# Design review of a minibinder against a Halomonas venusta DUF2262 protein

The surface that the binder covered on its target, a DUF2262 domain-containing protein from Halomonas venusta, combined an exposed, acidic β-strand with neighbouring loops bearing aromatic side chains. All structures and outcomes described here were computed, and none was measured experimentally.

Target sequence: MNHPILGQLVSKEAEISSFEGEVIIDGSNVGLNIELDSAPQDQVLMLAEKVVASISILQDKAAAIVSRDLLEAYNSGWNEYDEVQEDGSTKAVVNPKLDSNQFISQFELDSISICGADCVEFWYKPNDLFWGHSVFVTSFDGLEFKDANAQMFG

Starting binder, 65 residues: SMRRIKIEELRDDGDTYEIYIRDDKDGYIVFIYYYRSDGTIKNRILRAPTLESVIEVIKKILKLR

A model of the two together, with the target as the first chain:
Amino acid sequence: MNHPILGQLVSKEAEISSFEGEVIIDGSNVGLNIELDSAPQDQVLMLAEKVVASISILQDKAAAIVSRDLLEAYNSGWNEYDEVQEDGSTKAVVNPKLDSNQFISQFELDSISICGADCVEFWYKPNDLFWGHSVFVTSFDGLEFKDANAQMFG
Amino acid sequence: SMRRIKIEELRDDGDTYEIYIRDDKDGYIVFIYYYRSDGTIKNRILRAPTLESVIEVIKKILKLR
């Protein structure tokens, strides 16, 4: 399917309930994944279209949620590690604590997922902050991001 | 790429461990998850310069029974 806003969308299965594509955001390719989840296709594609059209505002909302849910976890645990010496002893290393702006500056949007009529996910690469784990923000209330959270994955 | 080695050992106090090893540009990263008998989960991150030092750390952990 060639969507006038979302571009080329490719269905994955003969019993079609999912599509994948990509969009350009700030000059970078961002993956786009769409699951109908028994919702009407036009309604789910409309949500996806609105997400892409409002991406800058929605990224600001998502950044606030990432900071709310994960900043303290970083500053109280994930910023610390032990360096193993050759003799088998360990040396504690504590990376500097970050403020919200420093923390968010490390996040790169990797993909967007839309599931049904109300679920929006932003998937991020958080640089080295979480040791190879990804971070994702889920909104359960579409564009509002009032019923939303951030979690690590991996 | 990531290599995952899961080592699970039930201790008399009910604690278990999961250990994951990942290649990194300057050596290896080891993730250790402690599953305590009281239901809490703790994690520890180590950086080790060589595979030998990873093995030495794992040997020490396995002797915590």
């Amino acid at each position: 399917m060639n969507h006038p806003i979302l571009g080329q969308l490719v269905s994955k299965e003969a019993e079609i309930s999912s599509f994948e594509g990509e969009v350009i955001i700030d000059g970078s390719n961002v993956g786009l994944n769409i699951e109908l989840d028994s919702a009407p296709q036009d309604q789910v594609l409309m949500l996806a279209e609105k997400v892409v059209a409002s991406i800058s505002i929605l990224q600001d909302k998502a950044a606030a949620i990432v900071s709310r849910d994960l900043l303290e976890a970083y500053n109280s645990g994930w910023n610390e590690y032990d360096e193993v010496q050759e003799d088998g002893s360990t040396k504690a290393v504590v990376n500097p604590k970050l403020d919200s702006n420093q923390f968010i500056s490390q996040f790169e949007l990797d993909s967007i997922s839309i599931c049904g009529a109300d679920c929006v996910e932003f998937w991020y690469k958080p640089n080295d902050l979480f040791w190879g784990h990804s971070v994702f923000v889920t909104s359960f209330d579409g564009l509002e991001f009032k019923d939303a959270n951030a979690q690590m994955f991996g | 790429s990531m290599r995952r080695i899961k080592i699970e050992e039930l201790r008399d106090d009910g604690d278990t461990y999961e250990i994951y090893i990942r290649d990194d540009k300057d050596g290896y990263i080891v993730f250790i998850y402690y599953y305590r008998s009281d239901g809490t989960i703790k994690n520890r991150i180590l950086r080790a310069p060589t595979l030998e030092s990873v093995i030495e750390v794992i040997k020490k952990i396995l002797k915590l029974r």

The binder's fourth strand paired with the target's, through backbone hydrogen bonds from Ile45 and Arg47 to the stretch holding target Asp82 and Val84. Binder Ile29 and Phe31 rested against target Trp131. Each variant was compared with its parent, the best design at that point.

## The paired strand and the Trp131 loop

Our model estimated that histidine in place of binder Arg44, together with proline in place of Ile45, diminished binding. Arg44 had formed a salt bridge with target Asp82, while Ile45 had lain against target Trp78, Tyr81 and Trp131. The variant could not be placed reliably on the target. Proline lacks the amide hydrogen used in strand pairing, a plausible cause, although neither mutation was tested alone.

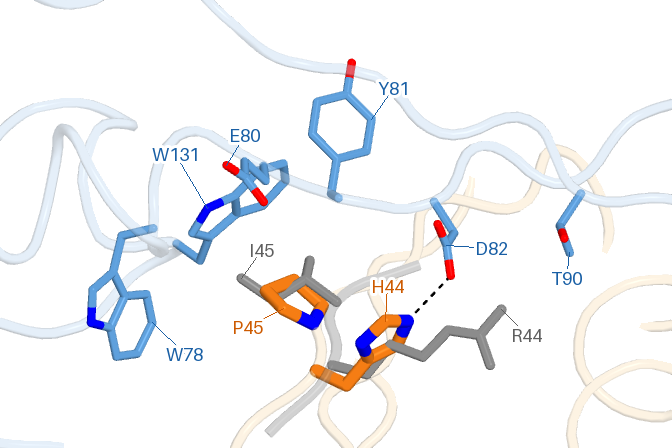
Histidine in place of Arg44 and proline in place of Ile45 near target Trp78, Tyr81 and Asp82, with old side chains gray, new ones orange and target residues blue. Dashes in these pictures mark polar contacts in a single prediction; the discussion ignores those that don't recur across predictions.

The variant with tyrosine in place of binder Asp24, scored against the target, showed a large gain in predicted affinity. The aspartate, on the second strand, had made no lasting contact. Tyrosine hydrogen-bonded to target Asp128 and lay against Trp131 and Gly132, while binder Lys25 gained a salt bridge to the same aspartate. The mutation probably both covered more of this loop and removed a repelling negative charge. This variant became the parent.

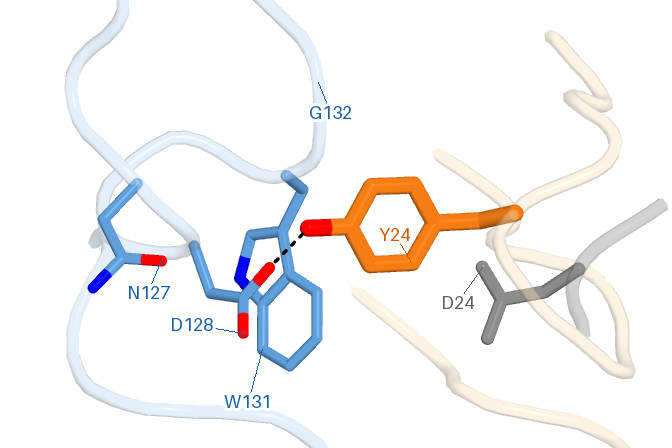
Tyrosine in place of Asp24, with target Asp128, Trp131 and Gly132.

## Side chains facing the target strand and its surroundings

Serine in place of binder Arg4, phenylalanine in place of Leu46 and lysine in place of Arg47 were together flagged as probably indistinguishable from the parent. Position 4 formed no stable contact either way. Phenylalanine additionally reached target Thr90, and lysine gave up target Glu83 while preserving the strand pairing. The parent was retained.

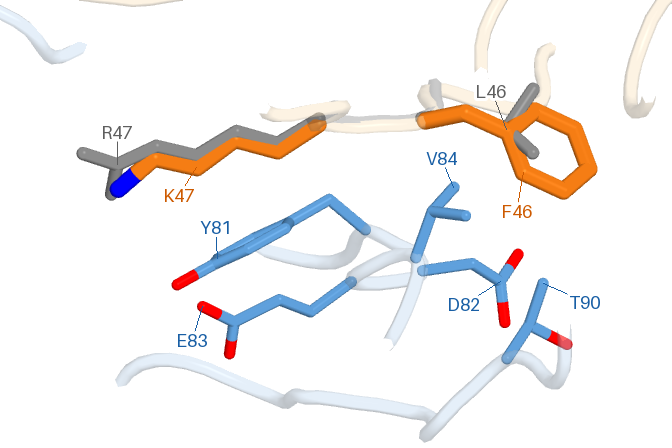
Phenylalanine in place of Leu46 and lysine in place of Arg47, with target Tyr81 to Val84 and Thr90.

Carrying glutamine in place of Tyr20 and leucine in place of Ile45, the binder formed a weaker predicted interaction than the parent did. Neither residue at position 20 engaged the target. Leucine kept the backbone pairing but lost target Trp78, and binder Arg22 lost its hydrogen bonds to the target backbone at Trp131 and Gly132. Isoleucine's shape may fit this aromatic patch better, though an indirect effect of Gln20 could not be excluded.

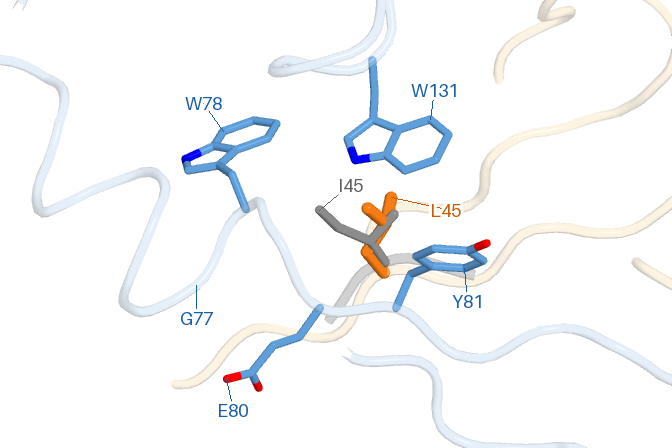
Leucine in place of Ile45, with target Trp78, Tyr81 and Trp131.

With phenylalanine in place of binder Leu46 as the only mutation, binding was expected to be comparable to the parent's. Both side chains met target Asp82 and Val84, and the ring's extra reach to target Thr90 brought no evident benefit.

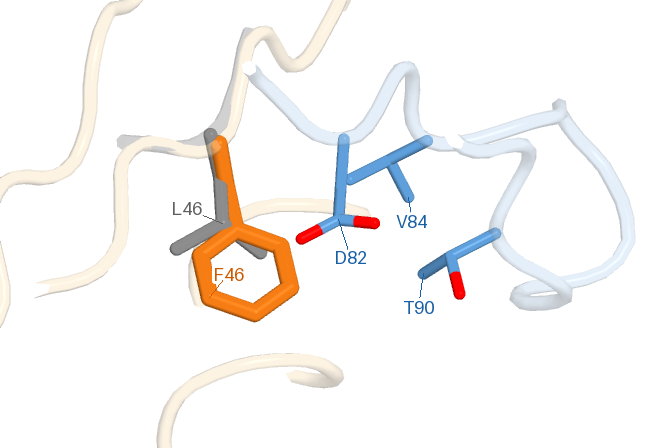
Phenylalanine in place of Leu46, with target Asp82, Val84 and Thr90.

Modelled binding with phenylalanine in place of binder Tyr33 was on par with that of the parent. This third-strand tyrosine had only grazed target Trp78, and phenylalanine made no persistent contact, so the hydroxyl appeared dispensable. Binder Arg22 picked up target His133 without shifting the outcome.

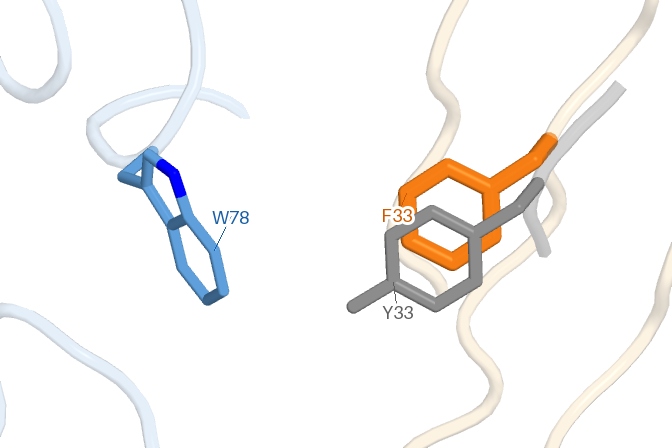
Phenylalanine in place of Tyr33, with target Trp78.

The model estimated that aspartate in place of binder Arg44, methionine in place of Ile45 and valine in place of Arg47 greatly diminished binding. No dependable arrangement of the complex emerged, so the new contacts were unknown. Aspartate would put a negative charge where arginine had paired with target Asp82, but any of these fourth-strand mutations could have contributed.

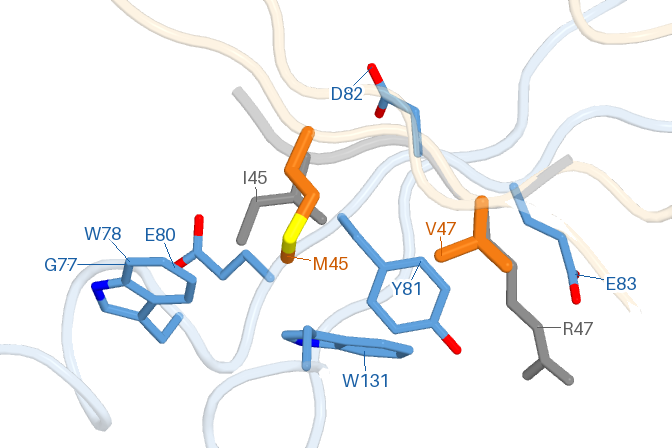
Methionine in place of Ile45 and valine in place of Arg47, with target Trp78, Tyr81, Glu83 and Trp131.

Scored against the target, the variant with lysine in place of binder Arg47 showed no change in predicted affinity. Lysine still leaned on target Tyr81 and kept the backbone bonds to Asp82 and Val84. The contact it lost, with target Glu83, seemed to matter little.

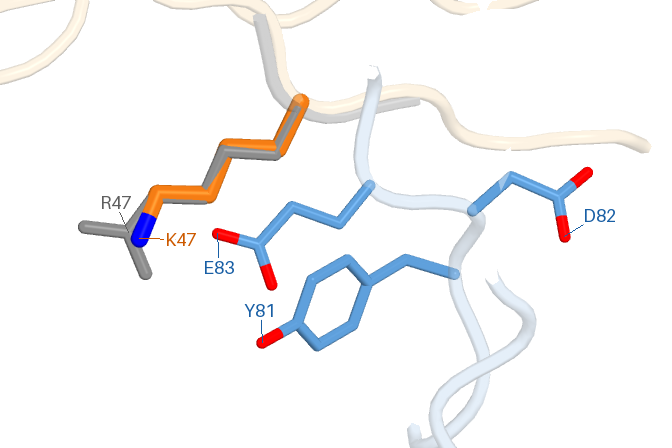
Lysine in place of Arg47, with target Tyr81, Asp82 and Glu83.

Leucine in place of binder Met2, methionine in place of Tyr20 and glutamine in place of Pro49 were predicted to leave binding about level with the parent's. All lay at or beyond the rim of the interface. Position 2 lost a faint contact with target Gly154, position 20 stayed unengaged, and position 49 brushed target Glu83 instead of Val84.

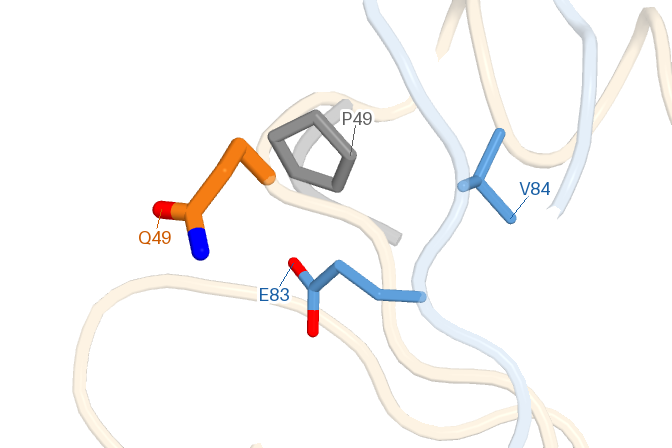
Glutamine in place of Pro49, with target Glu83 and Val84.

Carrying only serine in place of Arg4, the binder formed a modelled interaction that matched the parent's. Neither side chain at this loop position held on to the target, consistent with the charge being unnecessary.

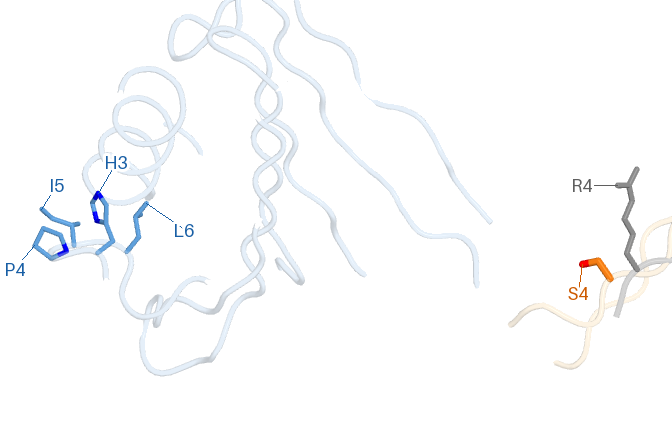
Serine in place of Arg4, with target His3, Pro4, Ile5 and Leu6.

## The aromatic patch at Tyr81

With lysine in place of binder Ile45, binding was predicted to be far poorer. Lysine retained the strand pairing and the contacts with target Trp78, Tyr81 and Trp131, and even added a hydrogen bond to the backbone of target Gly77. However, binder Arg22 and Tyr24 both lost hold of target Gly132. Partly burying a charge among aromatic rings probably cost more than the new bond returned.

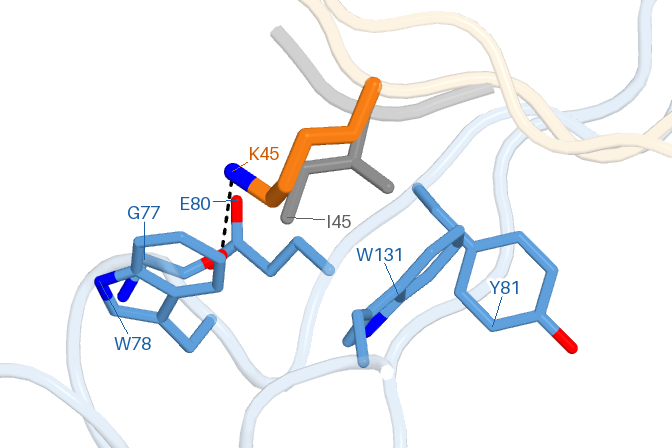
Lysine in place of Ile45, with target Gly77, Trp78, Tyr81 and Trp131.

Computed binding with isoleucine in place of binder Arg47 was worse than that of the parent. The backbone bonds survived, but the side chain exchanged target Glu83 for Trp131. Binder Arg22 lost its hydrogen bonds to that loop, and Tyr24 parted from target Gly132. Since lysine had given up Glu83 harmlessly, the likelier causes were the missing positive charge or a branched side chain disturbing the loop contacts.

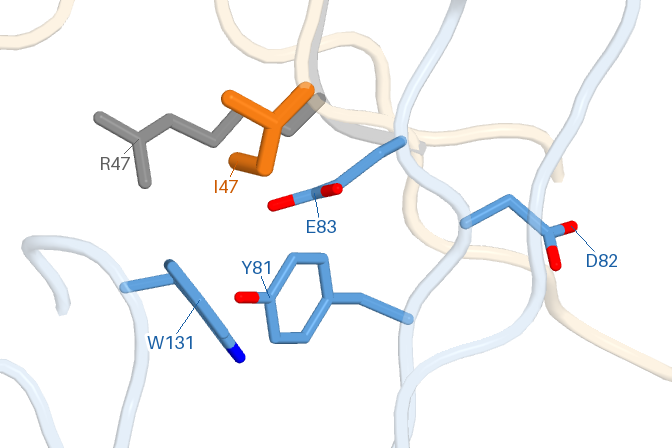
Isoleucine in place of Arg47, with target Tyr81, Glu83 and Trp131.

## The helix and both ends of the paired strand

Our model estimated that serine in place of binder Arg4, alanine in place of Glu8 and leucine in place of Ser53 boosted binding. On the helix, Ser53 had just skimmed target Val84, whereas leucine settled against both Val84 and Glu86. Position 8 stayed clear of the target, and Ser4, neutral alone, lightly touched target His133 and Gly154. Binder Arg3 also gained target Phe153. The added leucine packing was the likeliest explanation, though it was not isolated. All three mutations passed into the new parent.

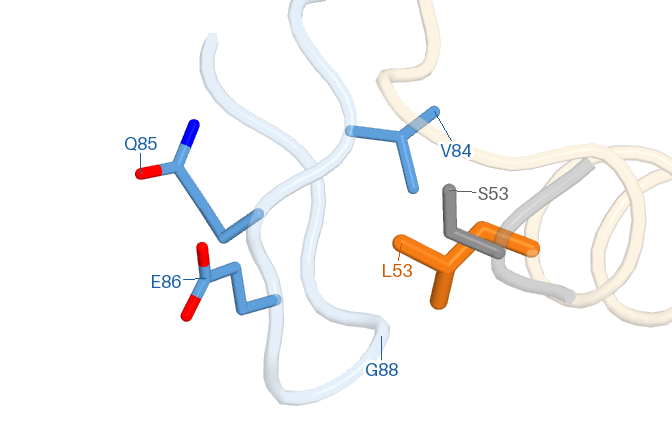
Leucine in place of Ser53, with target Val84, Gln85 and Glu86.

On this parent, the variant with lysine in place of binder Arg47 registered no change in computed affinity. As before, it kept target Tyr81 and the backbone pairing while releasing target Glu83. Arginine was retained.

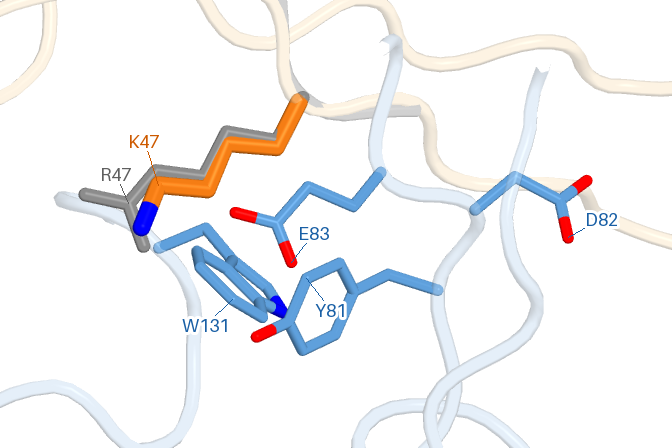
Lysine in place of Arg47, with target Tyr81, Glu83 and Trp131.

The model flagged isoleucine in place of both Asn43 and Ala48 of the binder as probably tighter than the parent. Asn43 had scarcely reached target Trp78, while Ile43 nestled against it and Gly77. Ile48 met target Val84, as alanine had, and binder Pro49 joined it there as Leu53 lost that contact. Greater nonpolar coverage and isoleucine's preference for strands may both have helped, but the two mutations were not separated. Both were carried forward.

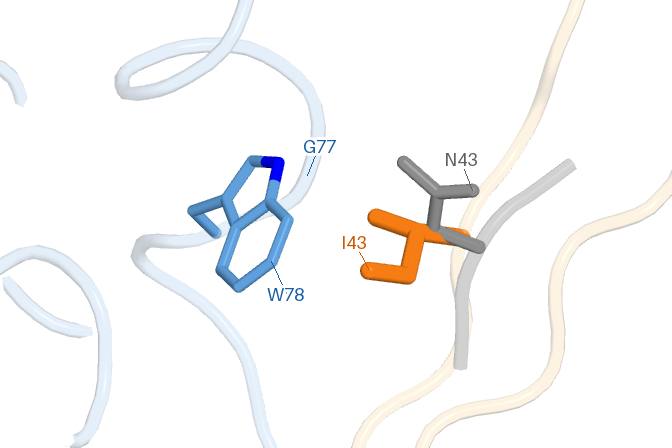
Isoleucine in place of Asn43, with target Gly77 and Trp78.

## The target's C-terminus

Carrying proline in place of Arg3 and serine in place of Ile41, the binder matched its parent in predicted binding. Proline kept the loop's contact with target Gly154 but lost Phe153, and position 41 was uninvolved before and after. Neither mutation was kept.

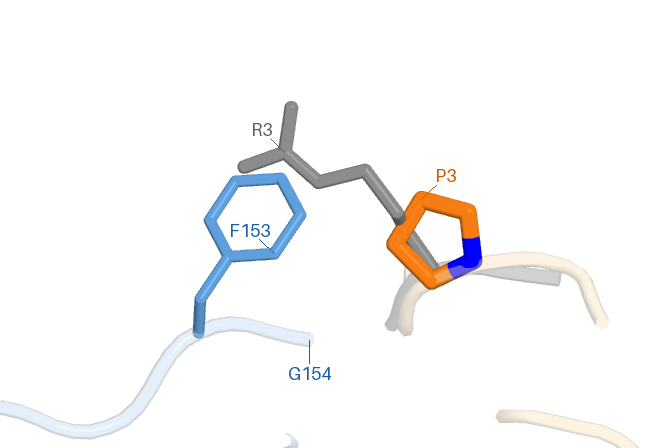
Proline in place of Arg3, with target Phe153 and Gly154.

With methionine in place of binder Arg3, binding was expected to be comparable, and the parent stood. Methionine lay against target Phe153 and Gly154 as arginine had, suggesting that this contact needed no charge.

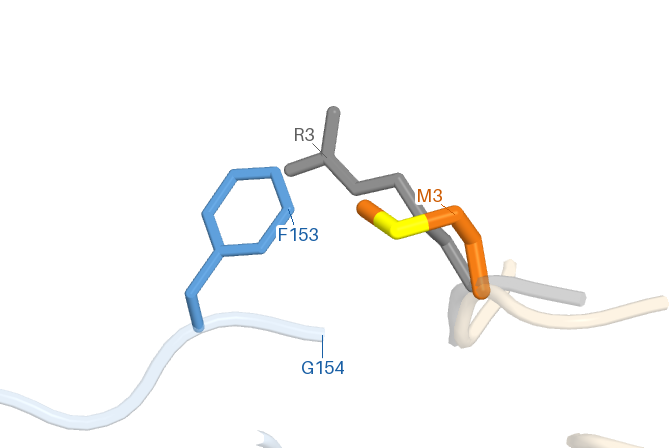
Methionine in place of Arg3, with target Phe153 and Gly154.

## The whole interface

The best design carried Ser4, Ala8, Tyr24, Ile43, Ile48 and Leu53 as its mutations. Its interface was modelled with confidence, and it was predicted to bind far better than the starting binder.

Final sequence: SMRSIKIAELRDDGDTYEIYIRDYKDGYIVFIYYYRSDGTIKIRILRIPTLELVIEVIKKILKLR

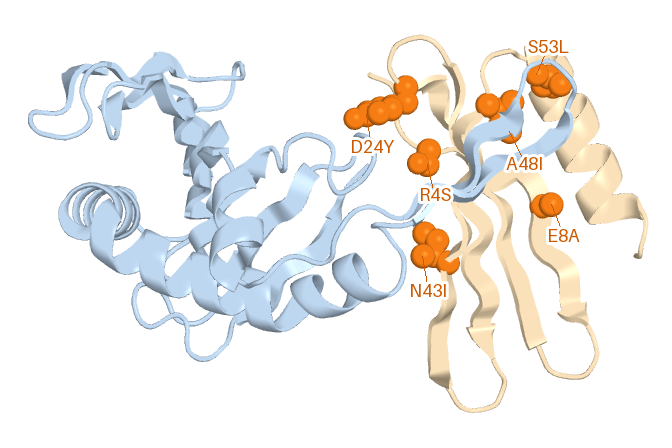
The final complex, with the target pale blue, the binder pale orange and side chains that differ from the start as orange spheres.

The predictions favored a binder strand paired with the target backbone at Asp82 and Val84, with isoleucine at binder position 45 against target Trp78, Tyr81 and Trp131. They preferred a long, positive side chain at position 47, either arginine or lysine. Binder Arg44 remained opposite target Asp82, though its value was never tested alone. The clearest gain came from tyrosine at binder position 24, which offered a ring to target Trp131 and a hydrogen bond to Asp128. Larger nonpolar residues at binder positions 43, 48 and 53, facing target Trp78, Val84 and Glu86, were favored within combined mutations. Positions 3, 4, 33 and 46 tolerated the replacements tried.

The predictions argued against lysine at binder position 45 and isoleucine at 47. Proline, leucine or methionine at 45, histidine or aspartate at 44 and valine at 47 also appeared only in variants with weaker predicted binding, though always alongside other mutations.